# Minibinder design against a resolvase/invertase-type recombinase

The target was a resolvase/invertase-type recombinase catalytic domain-containing protein from Eubacteriales, possibly represented by a single domain.

Target sequence: MEKIKQAWIYCAIDAPEDTHGRLKEQFKRLYDYAEQGEFETIGSSSDCGSRPLMDRPGFRHFIEVAKKGRANVMLVINRNPLSYSSMQLAQIQAMAESLNVEIWSPQEGRIF

Starting binder sequence: QYLEFTFDKNIKSELRVFMQVGGNIFELEIFKRGDKYVVIITDDDGQIEYEIVDDSDDDEIKIKIEIN

All structures and binding effects described here were computed, not measured.

## 1. Candidate F18W

F18, in the binder's second strand, lay against target L23, K24, F27 and S46, with a backbone hydrogen bond to S44. The substitution was predicted to be very harmful. Tryptophan kept most of these contacts and hydrogen-bonded to S46, but binder F5 lost target H61. The larger ring may have disturbed how the binder sat.

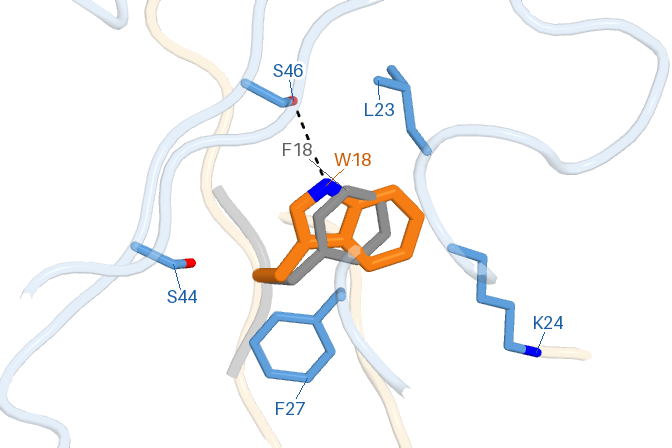
F18W beside target L23, K24, F27, S44 and S46, with the old side chain gray, the new one orange and target residues blue. The close-ups each come from a single predicted structure, whose polar contacts are dashed; some don't hold up in repeat predictions, and the text doesn't count them.

## 2. Candidate D8N/S13E

Binder D8, in the first strand, formed a salt bridge with target K68 but sat near the like-charged E64. Loop residue S13 grazed target P57. The predicted effect was positive, and the pair entered the baseline.

N8 rested against E64 without the K68 bridge, while E13 contacted P57 and bridged to target R51. Binder F18 lost its contact with target S46. Relieved repulsion, the new charge pair or both could explain the gain.

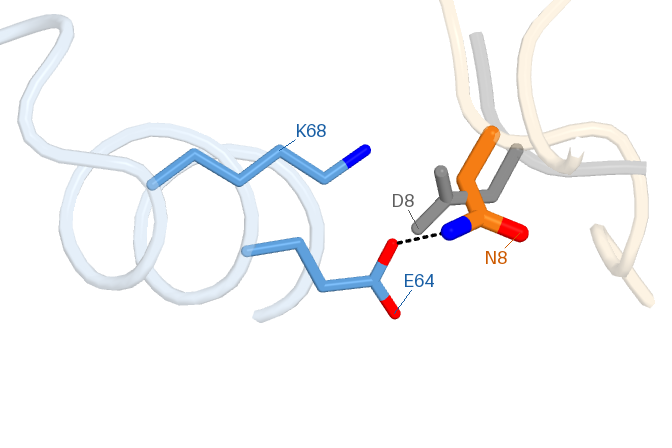
D8N with target E64 and K68.

## 3. Candidate F7H/R16W

Binder F7 only brushed target H61, while R16 paired backbone to backbone with target S46. Together the substitutions were predicted to be strongly harmful. H7 hydrogen-bonded to H61, and W16 kept the pairing while reaching target D18, L23 and C48. Binder F18 regained S46 and V17 lost S45, but these mostly added contacts did not explain the decline.

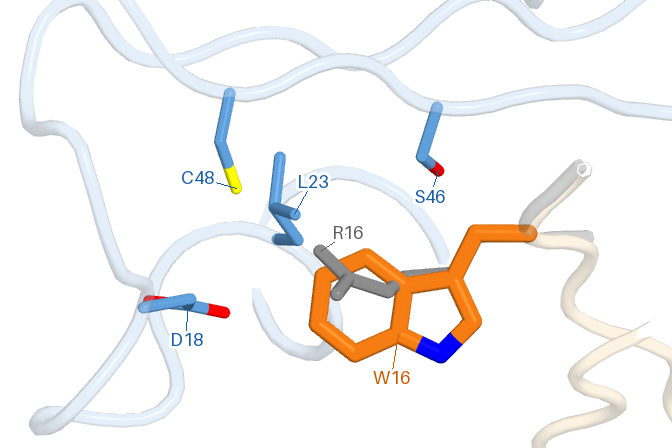
R16W with target D18, L23, S46 and C48.

## 4. Candidate L15Q/E60R

Binder L15, in the second strand, leaned on target P57 and H61. E60, in the sixth, formed salt bridges with target K68 and R70. The predicted effect was sharply negative.

Q15 found no lasting contact, R60 engaged target H61 and E64 instead, and binder V17 lost target S44 and S45. Removing a hydrophobic contact while reversing a charge probably shifted the binder.

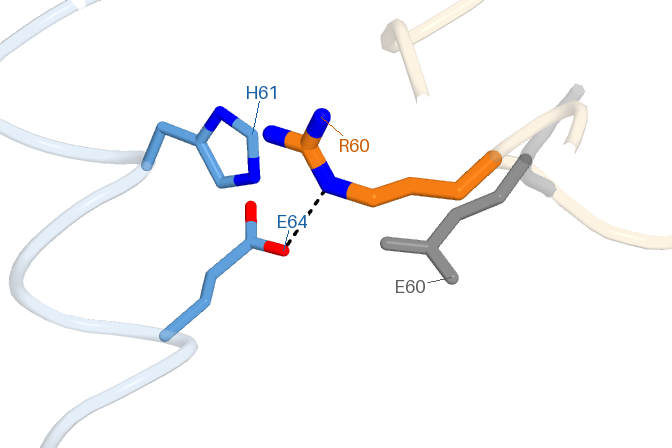
E60R with target H61 and E64, the old binder superposed on the new pose.

## 5. Candidate V17A/Q20P

In the binder's second strand, V17 touched target S44 and S45, and Q20 lay against target F27 and Y31. This pair was predicted to be harmless but brought no gain, so the baseline stayed. A17 only skimmed the serines, while P20 retained both aromatic partners. Neither original side chain appeared essential.

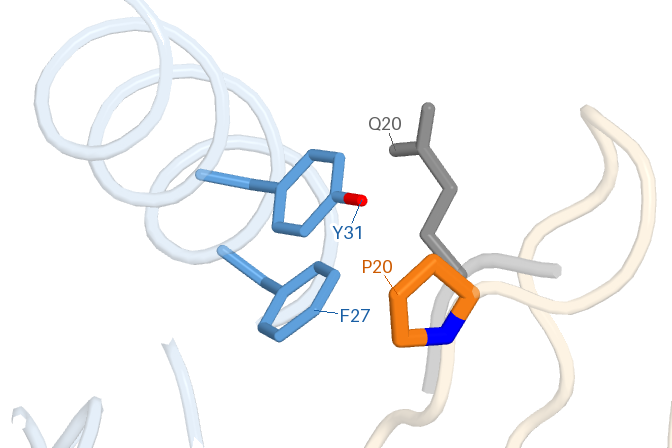
Q20P with target F27 and Y31.

## 6. Candidate F18W/E60T

Binder F18 sat against target L23, K24 and F27, and E60 bridged to target K68 and R70. Replacing both was predicted to be very harmful. No reliable binding arrangement emerged, so new contacts could not be assessed. Tryptophan had already fared badly alone, which left the effect of threonine unknown.

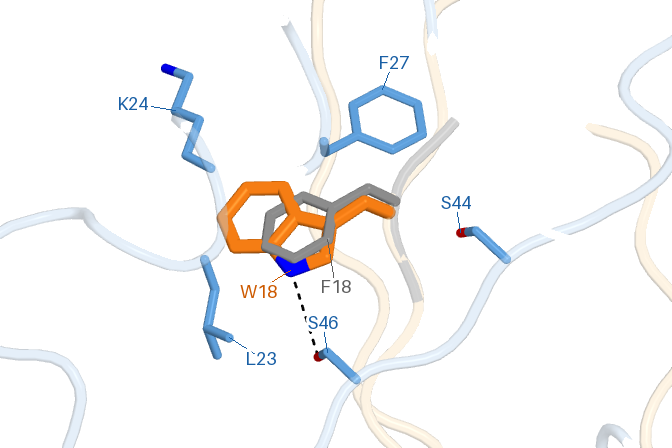
F18W with target L23, K24, F27, S44 and S46.

## 7. Candidate F18I/D59T

This candidate changed binder F18, on the target's L23/K24/F27 patch, and loop residue D59, which bridged to target K68. The predicted effect was large and negative.

I18 lost K24, and T59 could no longer form the salt bridge. Binder L15 also lost target P57, and V17 lost S44. A branched side chain may have fitted less well than a flat ring, though the missing charge could also have mattered.

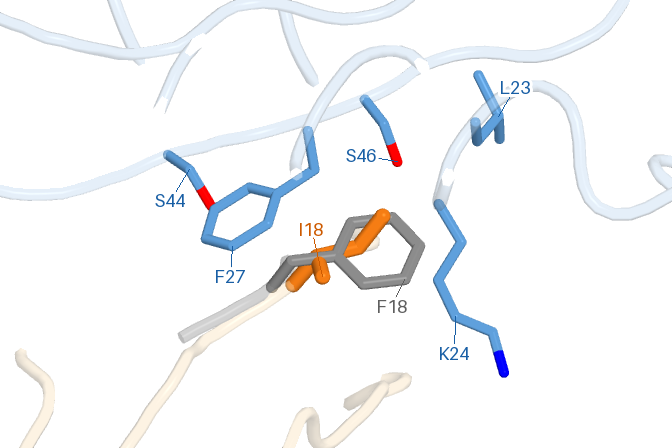
F18I with target L23, K24, F27, S44 and S46.

## 8. Candidate R16K/E60R

Binder R16 held target S46 through backbone hydrogen bonds, and E60 paired with target K68 and R70. The combination was predicted to be harmful. K16 preserved the backbone bonds, but R60 placed a positive charge beside K68, and binder L15 and V17 lost target contacts. Repulsion was a plausible cause, although it was not isolated.

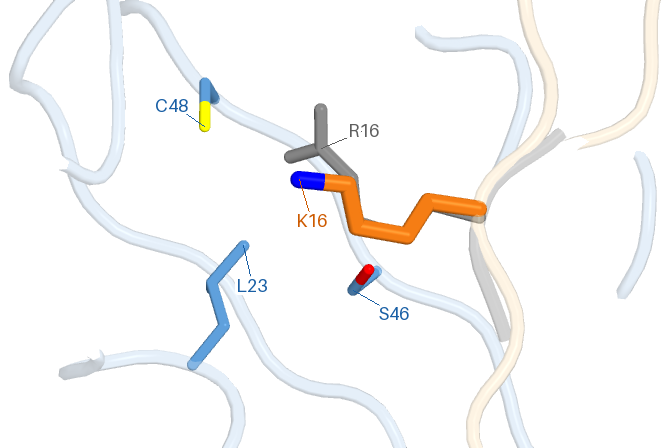
R16K with target L23, S46 and C48.

## 9. Candidate Q20F

Binder Q20 rested on the target's helical F27 and Y31. Phenylalanine was predicted to be neutral and was not kept. It touched the same residues, suggesting that this aromatic surface offered little extra reward for another ring.

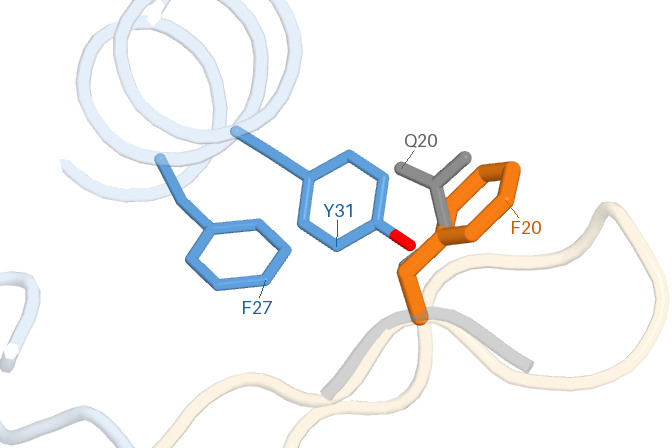
Q20F with target F27 and Y31.

## 10. Candidate F18A/E60M

The substitutions removed binder F18's ring from target L23, K24 and F27, and E60's charge from target K68 and R70. The predicted effect was strongly negative. The binder could not be placed with confidence, perhaps because hydrophobic and electrostatic anchors had disappeared together.

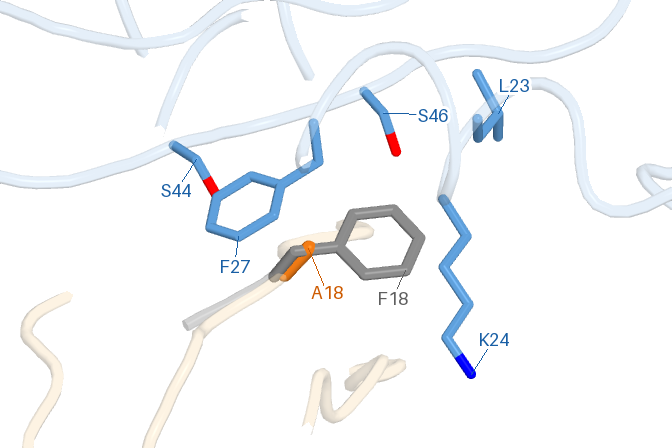
F18A with target L23, K24, F27, S44 and S46.

## 11. Candidate Q20K/I48V

Binder Q20 contacted target F27 and Y31, whereas I48, in the fifth strand, had no persistent partner on the target. The pair was predicted to be helpful and joined D8N/S13E in the baseline.

K20 kept the same aromatic partners, and V48 stayed out of contact, so the contacts did not explain the gain. Lysine can interact favorably with aromatic rings, but an effect of valine within the binder was also possible.

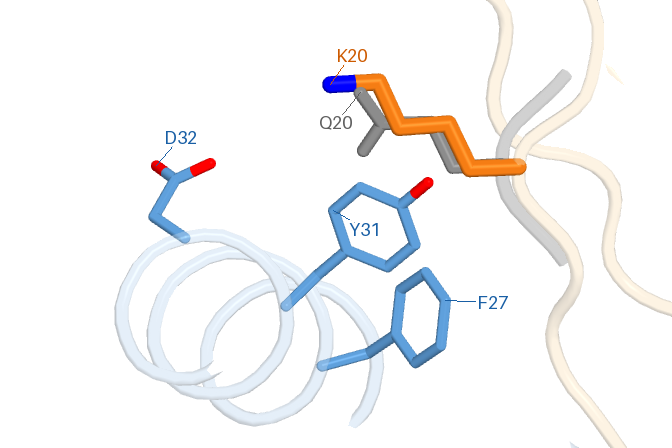
Q20K with target F27, Y31 and D32.

## 12. Candidate F18L/I25L

Binder F18 and third-strand I25 shared target K24 and F27, with F18 also reaching L23 and I25 reaching K28. Leucine at both positions was predicted to be highly harmful.

L18 kept its partners, but L25 lost K28. Farther away, binder E13 and L15 lost target P57, and V17 lost S44. Side-chain shape seemed to matter here as well as hydrophobicity, though neither substitution was tested alone.

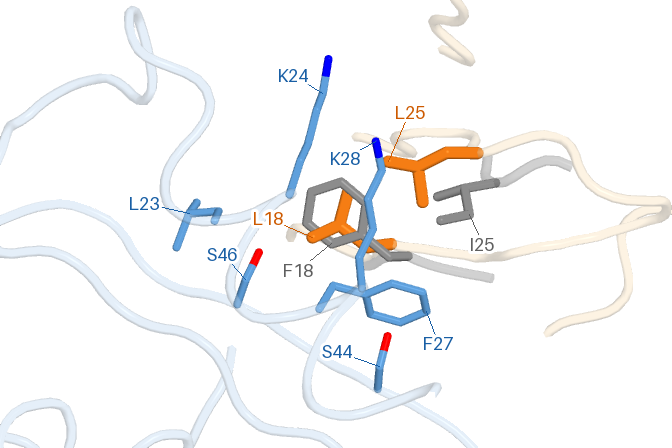
F18L/I25L with target L23, K24, F27, K28, S44 and S46.

## 13. Candidate F18Y/K20L

Binder F18 met target L23, K24 and F27, while K20 lay along target F27 and Y31. The predicted effect was negligible, leaving the baseline unchanged. Both new residues kept the existing contacts. Tyrosine retains phenylalanine's six-membered ring, which probably preserved the fit, and the result suggested that a positive charge at position 20 was dispensable.

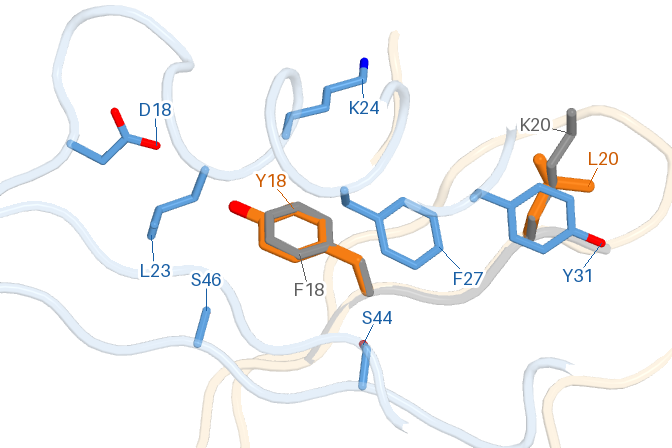
F18Y/K20L with target D18, L23, K24, F27, Y31, S44 and S46.

## 14. Candidate L15F/E60Q

Binder L15 contacted target P57 and H61, and E60 bridged to target K68 and R70. These substitutions were predicted to be very harmful. F15 kept leucine's partners, but Q60 made only glancing contact with K68, and binder V17 lost target S44 and S45. The missing charge, the bulkier ring or both may have been responsible.

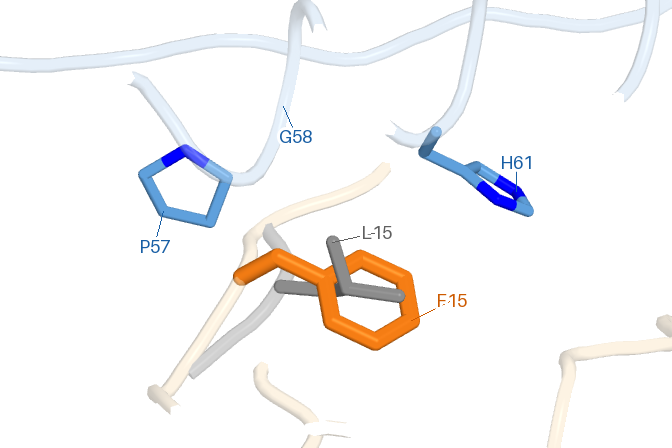
L15F with target P57, G58 and H61.

## 15. Candidate M19I/E60L

Binder M19, in the second strand, just reached target F27, while E60 engaged target K68 and R70. The predicted effect was heavily negative. I19 remained marginal to the interface, L60 formed no salt bridges, and binder D59 lost its own bridge to K68. Losing these charge pairs was the likelier cause, though isoleucine could have altered the binder's fold.

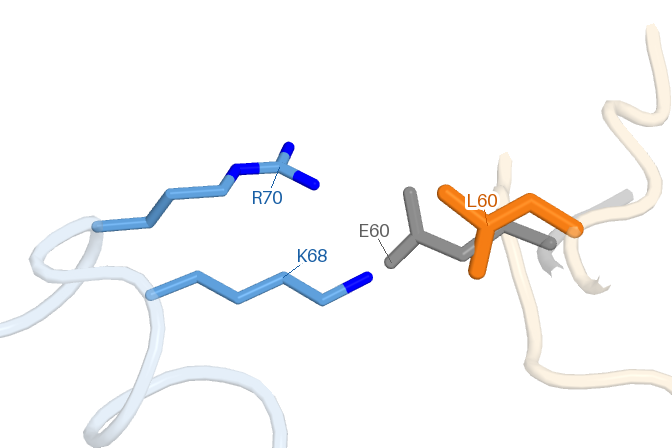
E60L with target K68 and R70.

## 16. Candidate V17S

Binder V17 lay against S44 and S45 on the target's strand. Serine was predicted to be helpful and became part of the baseline. It hydrogen-bonded to S44, including its backbone. A small hydroxyl group probably suited this polar strand better than valine or alanine, whose side chains cannot form such bonds.

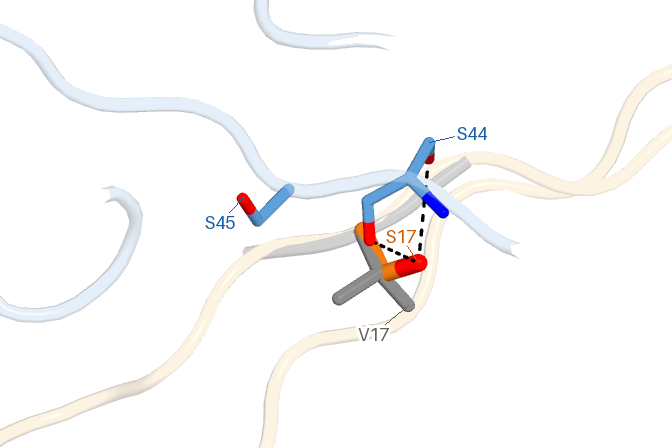
V17S with target S44 and S45.

## What the predictions favor

The best design carried D8N/S13E/V17S/Q20K/I48V. It was predicted to bind far better than the starting design, with a confidently modelled interface.

Final binder sequence: QYLEFTFNKNIKEELRSFMKVGGNIFELEIFKRGDKYVVIITDDDGQVEYEIVDDSDDDEIKIKIEIN

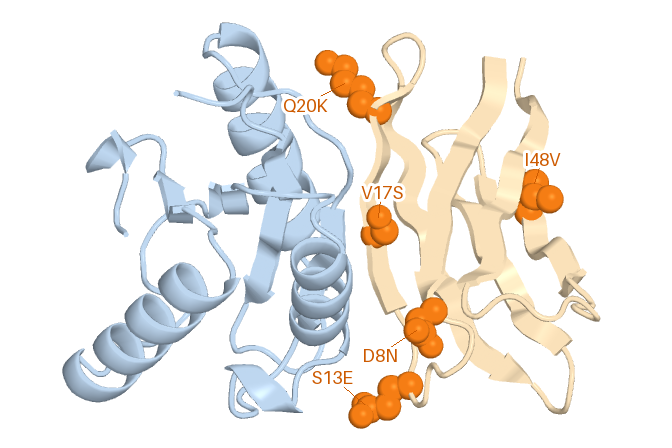
The final complex, with the target pale blue, the binder pale orange and side chains that differ from the start as orange spheres.

The predictions favored a binder strand running along target S44 to S46, with backbone hydrogen bonds from positions 16 and 18 and serine at 17. Binder position 18 suited phenylalanine, or apparently tyrosine, against target L23, K24 and F27. Tryptophan was strongly disfavored, as was every candidate with a smaller aliphatic residue there, although each of those carried another substitution. Binder position 20 accepted varied side chains against target F27 and Y31.

Around this core, the favored design kept binder L15 on target P57 and H61, I25 on target K24, F27 and K28, and a neutral N8 beside target E64. Acidic binder residues met the target's positive charges: E13 at R51, D44 at K24, and E60 at K68 and R70. Every candidate replacing E60 was predicted to bind worse, though none changed it alone. The predictions therefore argued against neutralizing or reversing that charge, straying from a six-membered ring at position 18, or adding bulk simply to gain contacts.